# Side-chain changes in a nanobody against a liverwort Bet v I family protein

The target was a Bet v I/Major latex protein domain-containing protein from Marchantiales, possibly a single domain of it.

Target sequence: MPVFTHEMELGISGARYWASVKDHTAVFPKILPEEIASMRFIQGAGELGSVRITKFGPAPEGSYVKEKLVGLQPQKLCVTWAEIEGGHLTQGFSKWIFASQVVAIDDTKCKLKFTIEYDGGDLDNNEGFIDETKEMLTRSFRLLEQYLKQNQAQVTATA

Starting nanobody: EVQLVESGGGLVQPGGSLRLSCAASGRLSSIARFGWFRQAPGKGRELVASISARSGKTYYPDSVEGRFTISRDNAKRMVYLQMNSLRAEDTAVYYCAARPLFSGGLEYYYWGQGTQVTVSS

Predicted structure:
């Protein structure tokens, strides 16, 4: 079963990161405004079985992905999203499942562990997709880290 | 938004060489991969080379491997296709394309208008 992993360290606590997960649908369009046009739930509100749709960029018509929350394990700080329509499924993949898990390092740092389980793919047009996915994850979550540091500092100053 | 403009097409004899250029402008920092595609009359577009914007790793299908080389000059915002040992079946319109990092999939979104390459005696 094809799978790859990617890890990155954040300069925020695991608890701070985990608290942000419920807000990702509102935050990602803000931190990636040229790349993510919108992100919203179309079924549920963040519980297991919820479905979200992400629409990408202003240029390509119909570029979107629908994802279902198929794993929510707060005690393990793990969430798992499966693509159910659009996204990689339009590019020869029959399966694309994204999981993220938070591992605390200390009061100021954590590690994100990403796992992608996939099947299929059109190699003629998709060579290098593993490296590209890792680059996308790193850029996205580095921007999320920056957002959380700015807002945590602002909230702390007013509290 | 990314804009791509190809140049360098033309008429060449079998066994000859030609270098295509693609001038890229706009928000290139969000591009994951550049590619060259070709389309012969009555056929679909096919990928003939691609290059990762970040790592520089390349891909070639069997039909052109060893004959075509894609390269990139980041400072000049250029993507090149060096075509050697050209054959009549390489006759096509060649397109530069770019795949954004955030596409929901792995779809090439940005395309140039194409440049004609004709290989004949």

The site combined an acidic, partly hydrophobic helical face (Phe129, Glu132, Glu135, Met136, Arg139) with loops around Glu34, Pro60, Gln91 and Glu127. All structures and changes in binding were computed, not measured. Nanobody numbering is sequential, and every change was to the nanobody, made on the running best.

## S30G + R54S + S103M

Ser30 in CDR1 grazed the target, Arg54 in CDR2 formed a salt bridge with target Glu135, and the backbone of Ser103 in CDR3 hydrogen-bonded to target Ser63. The candidate was predicted to bind more weakly. Ser54 hydrogen-bonded to Glu135 and Met103 rested against Ser63, perhaps a poor exchange for the earlier bonds.

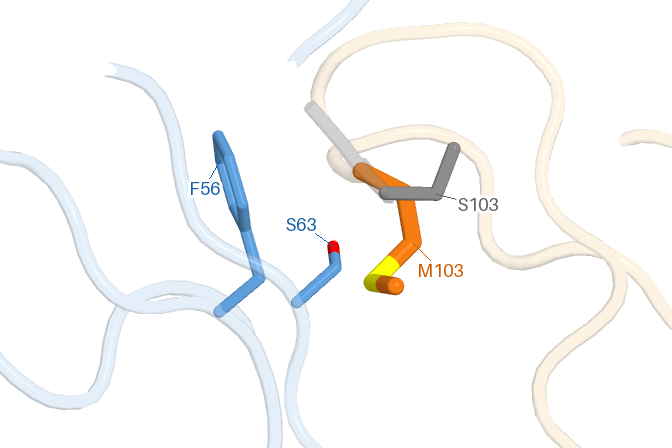
S103M near target Phe56 and Ser63, with the old side chain gray, the new one orange and target residues blue. Only one of the repeated predictions is pictured each time, with dashes for its possible hydrogen bonds; the text follows the consensus of the predictions, so the two can differ.

## S30Q + R33H + Y59K

Besides the peripheral Ser30, this candidate replaced CDR1's Arg33, which paired with target Glu132, and CDR2's Tyr59, which lay against target Asp124 and Glu127. The calculation strongly disfavored it and gave no reliable pose. Histidine, shorter and mostly neutral, was probably a poor substitute in the salt bridge.

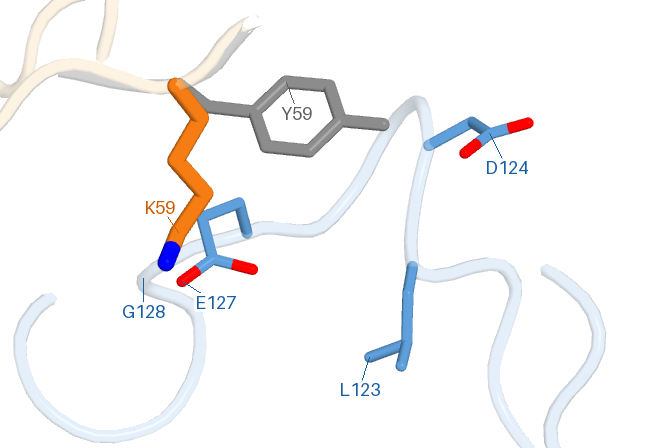
Y59K laid onto the earlier pose, near target Asp124 and Glu127.

## G105D + L106I

In CDR3, Gly105 skimmed target Gly87, His88 and Gln91, while Leu106 sat against target Phe93, Asn126 and Phe129. Predicted binding was much weaker, and the placement uncertain. Aspartate or the β-branched isoleucine may have strained the loop.

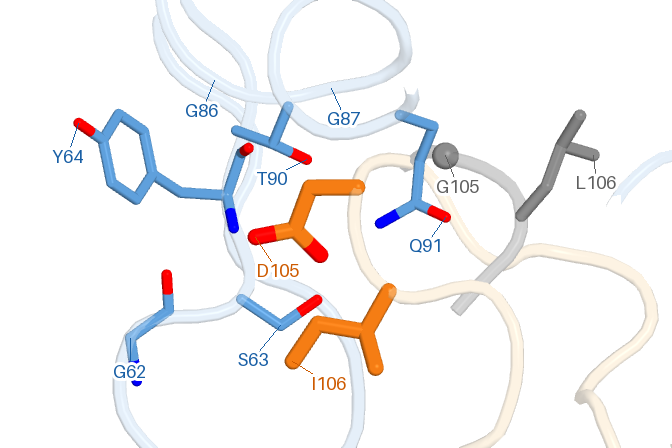
G105D and L106I laid onto the earlier pose, near target Ser63, Gly87 and Gln91.

## S52N + L106S

Ser52 in CDR2 had no lasting contact, whereas Leu106 covered the target's Phe93 and Phe129. This pair was disfavored. No dependable pose emerged, but a small polar serine would be expected to cover those rings poorly.

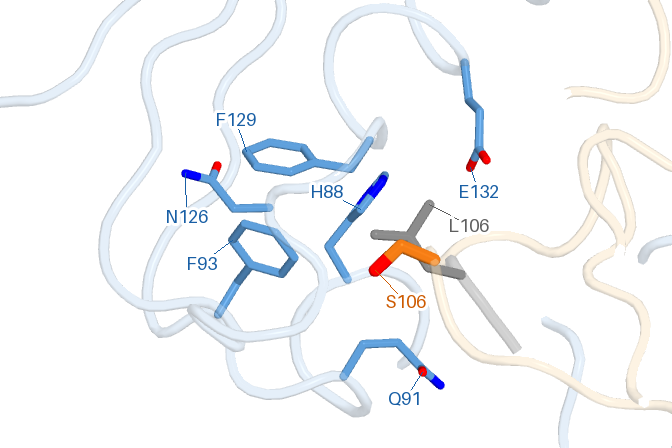
L106S among target Phe93, Asn126 and Phe129.

## R54N + Y108K

Arg54 paired with target Glu135, and Tyr108 in CDR3 only brushed target Asn125. The candidate was predicted to bind far more weakly. Without a credible pose, the loss could not be assigned to either change.

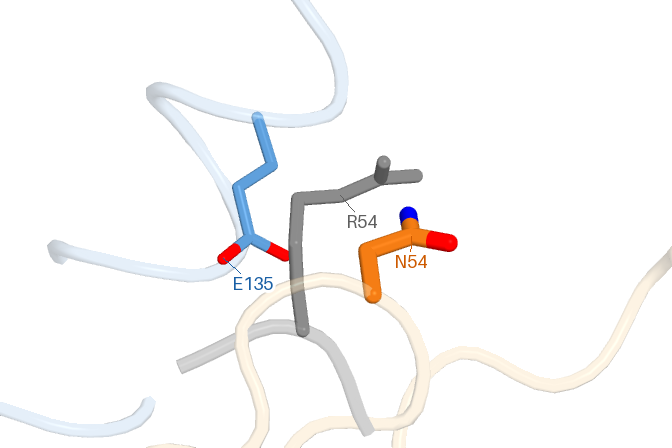
R54N beside target Glu135.

## S103I + G104P

Both CDR3 residues had bound through their backbones, Ser103 to target Ser63 and Gly104 to target His88. The calculation favored the candidate, which became the running best.

Ile103 now lay against the target's Phe56 and Pro60, and Pro104 against its Phe56, Gly87 and His88. New backbone hydrogen bonds joined nanobody Gly105 to His88, and Leu106 and Glu107 to target Gln91. Proline cannot donate a backbone hydrogen bond, but it restricts the chain, so the pair probably buried hydrophobic surface while setting the loop in a useful shape.

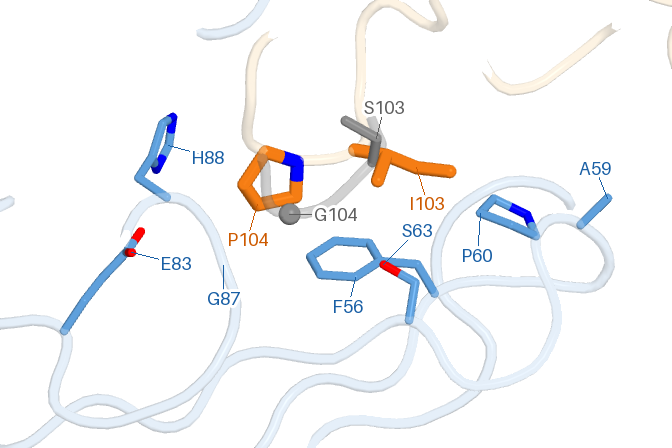
S103I and G104P near target Phe56, Pro60, Gly87 and His88.

## R33G + F102L

Arg33 bound the target's Glu132 and Glu127 backbone, and CDR3's Phe102 nestled among target Leu32, Glu35, Met136 and Arg139. The candidate was strongly disfavored and could not be placed reliably. Removing a salt bridge, an aromatic ring or both plausibly explained this.

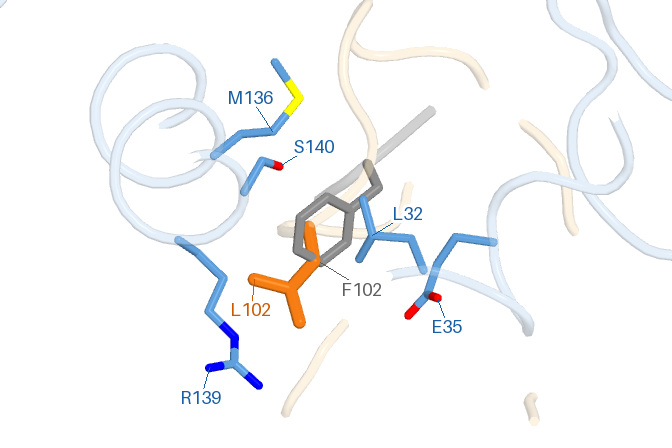
F102L among target Leu32, Glu35, Met136 and Arg139.

## P104L + L106F

Pro104 touched target Phe56, Gly87 and His88, and Leu106 touched target Phe93 and Phe129. Much weaker binding was predicted, with no settled pose. The larger residues may have crowded the site, and the proline's restraint was gone.

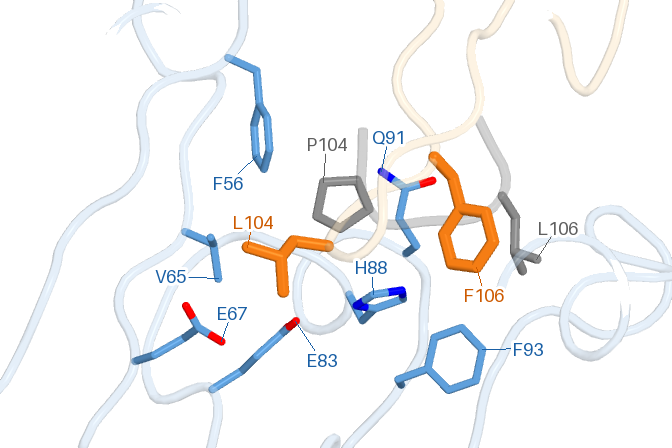
P104L and L106F near target Phe56, His88 and Phe93.

## I103F + Y109W

Ile103 contacted target Phe56 and Pro60, and CDR3's Tyr109 also leaned on Pro60. The calculation disfavored the pair. Phe103 met the target's Phe56 and Ser63, Trp109 spread over its Ala59, Pro60 and Ser63, and nanobody Tyr59 reached target Asn125. These contacts did not explain the decline.

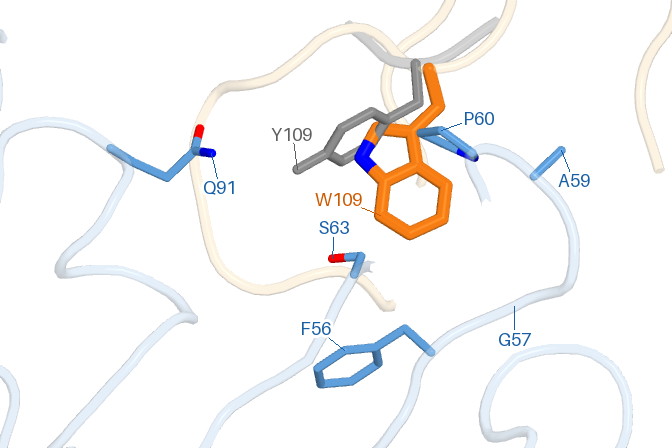
Y109W near target Ala59, Pro60 and Ser63.

## P104H + Y109M

Pro104 lay beside target Phe56 and His88, and Tyr109 against target Pro60. This candidate was predicted to bind much more weakly, and its pose was unresolved. Both replacements were more flexible, which may have loosened CDR3.

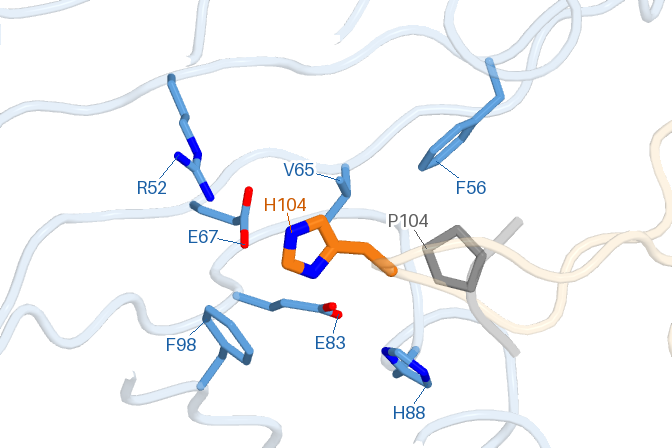
P104H near target Phe56, Glu83 and His88.

## S29G + Y59T + P104K

The backbone of CDR1's Ser29 hydrogen-bonded to target Arg139, Tyr59 rested on target Glu127, and Pro104 on target Phe56. Predicted binding was essentially unchanged, and the running best was kept.

The nanobody, however, docked differently. Gly29 grazed target Glu34 and Glu35, Thr59 made no persistent contact, and Lys104 only skimmed target Gly62 and Thr90. The result therefore did not show that lysine suited the proline's original site.

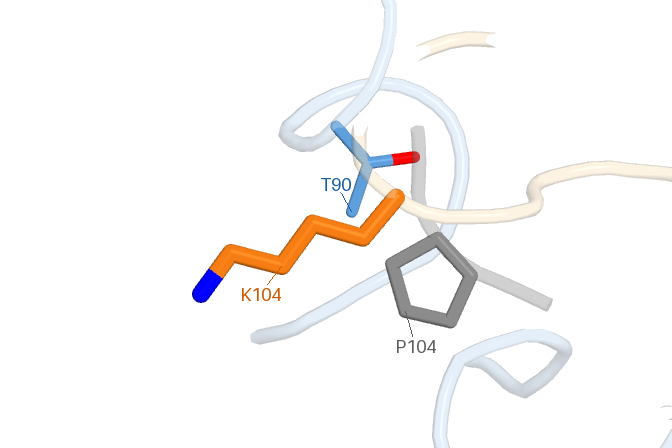
P104K near target Thr90, with the old nanobody laid onto the new pose.

## A32G + L106P

Ala32 in CDR1 touched target Glu132, while Leu106 lay on target Phe93, Asn126 and Phe129 and bound target Gln91 through its backbone. The candidate was predicted to bind more tightly and was carried forward.

Gly32 barely reached Glu132. Pro106 lost the backbone bond but kept the leucine's packing and extended it to Gln91. Nanobody Ser50 and Arg99 gained hydrogen bonds to target Glu127, and Arg99 settled against Phe129. A compact, rigid ring may have seated the loop better, although neither change was tested alone.

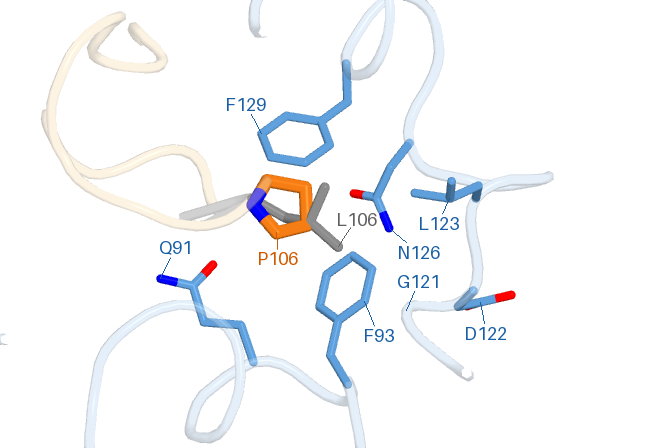
L106P among target Gln91, Phe93, Asn126 and Phe129.

## R54K + F102Y + Y109F

Arg54 rested on target Glu135, Phe102 among target Leu32, Glu35, Met136 and Arg139, and Tyr109 on target Ala59 and Pro60. Although conservative, the changes were disfavored.

Lys54 and Tyr102 kept those contacts, and Tyr102 added a hydrogen bond to Arg139. Nanobody Ser29 lost its own bond to Arg139, however, and Phe109 left Ala59. The new hydroxyl may merely have displaced an existing partner.

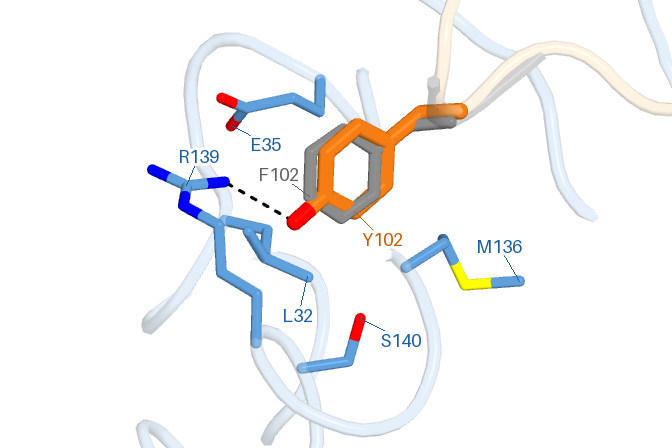
F102Y among target Leu32, Glu35, Met136 and Arg139.

## R33D + G105L

Arg33 formed its salt bridge with target Glu132, and the Gly105 backbone bound target His88. Predicted binding fell sharply, leaving no trustworthy pose. Aspartate would face like charges at target Glu127 and Glu132, and leucine may not have fitted the glycine's space.

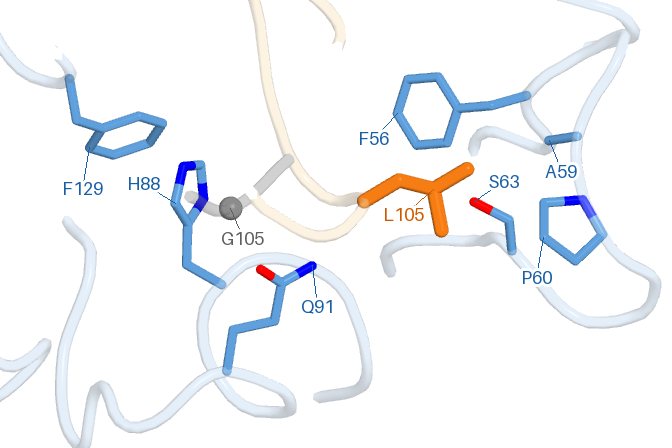
G105L laid onto the earlier pose, near target Phe56, His88 and Gln91.

## R27K + G32R + P104N

Arg27 in CDR1 touched target Glu34 and paired with Glu35, close to the like-charged target Arg139. Gly32 grazed target Glu132, and Pro104 lay against target Phe56. The calculation strongly disfavored the candidate and left its placement in doubt. Bulk at position 32 or loss of the proline could have been responsible.

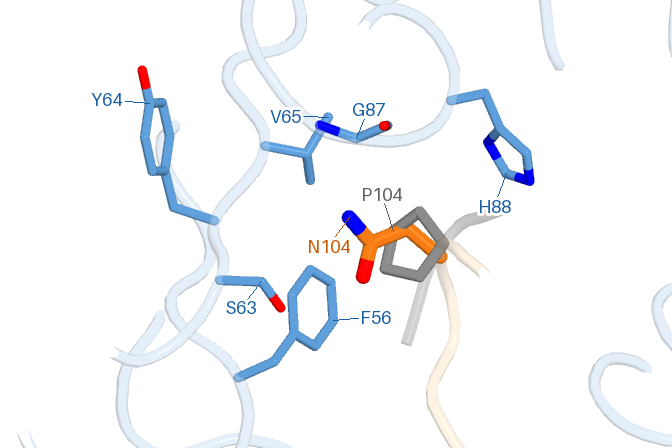
P104N near target Phe56, Gly87 and His88.

## R54S + P100N + E107R

Arg54 touched target Glu135. In CDR3, Pro100 had no stable contact, and Glu107 lay against target Gln91, bonding to it through the backbone. Tighter binding was predicted, and this became the running best.

Arg107 kept the Gln91 contacts and added a hydrogen bond to the backbone of target Thr90. Ser54 and Asn100 made no lasting contact, and nanobody Ser50 and Tyr108 lost bonds to target Glu127. Arginine's reach and charge may have suited this acidic target, though its contribution was not isolated. R54S had also appeared in the disfavored first candidate, so the outcome depended on its context.

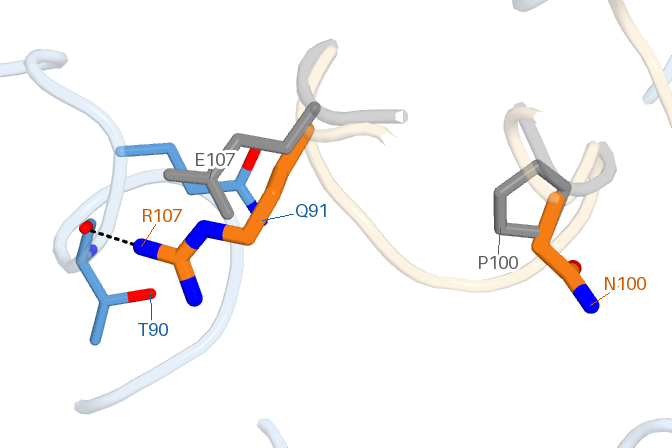
P100N and E107R, with target Thr90 and Gln91.

## P104T + P106Q

Pro104 contacted target Phe56, Gly87, His88 and Gln91, and Pro106 contacted target Gln91, Phe93, Asn126 and Phe129. The candidate was predicted to bind far more weakly.

Thr104 retained only His88, and Gln106 merely brushed Gln91 and Asn126. Although nanobody Ser54 reached target Glu135, Ile103 left target Ala59 and Tyr109 lost its bond to Gln91. The polar, more flexible pair apparently drew CDR3 off the aromatic surface.

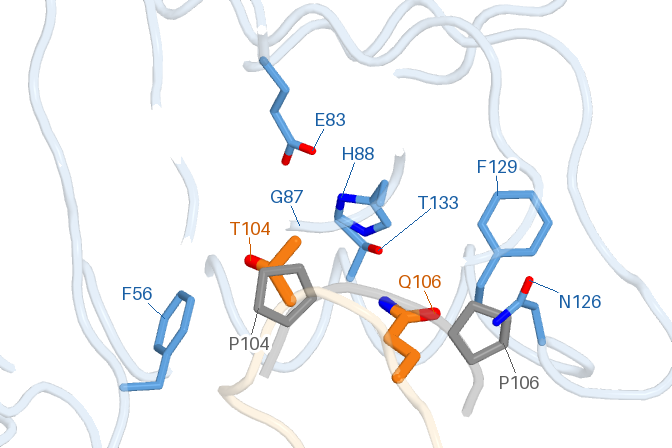
P104T and P106Q near target Phe56, His88, Asn126 and Phe129.

## The final design and the preferences of the site

The best design carried A32G + R54S + P100N + S103I + G104P + L106P + E107R. It was predicted to bind much more tightly than the starting nanobody, with a confidently modelled interface.

Final nanobody: EVQLVESGGGLVQPGGSLRLSCAASGRLSSIGRFGWFRQAPGKGRELVASISASSGKTYYPDSVEGRFTISRDNAKRMVYLQMNSLRAEDTAVYYCAARNLFIPGPRYYYWGQGTQVTVSS

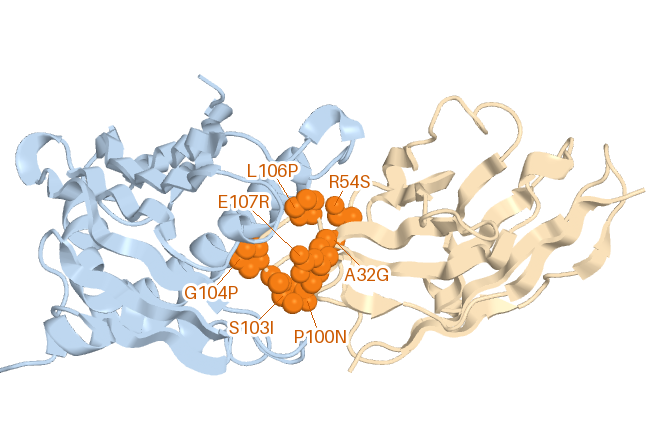
The final complex, with the target pale blue, the nanobody pale orange and side chains differing from the start as orange spheres.

The predictions favored an interface carried by a hydrophobic, conformationally restricted CDR3. Nanobody Leu101 and Phe102 covered target Met136 and Arg139, Ile103 and Pro104 covered target Phe56, and Pro106 covered target Phe93 and Phe129. Gly105 offered its backbone to target His88, and Tyr109 its ring to target Pro60. Around this core, the favored design placed arginines at 33 and 99 against target Glu132, at 27 against target Glu34, and at 107 beside the target's Thr90 backbone. A salt bridge from position 54 appeared dispensable.

Because changes always came in groups, the cautions for single positions remain inferences. The predictions argued against replacing Arg33 or Phe102, adding a side chain at 105, or putting larger aromatics at 103 and 109. They also disfavored polar or bulky residues at 106 and giving up Pro104, whose only tolerated replacement came with a different pose.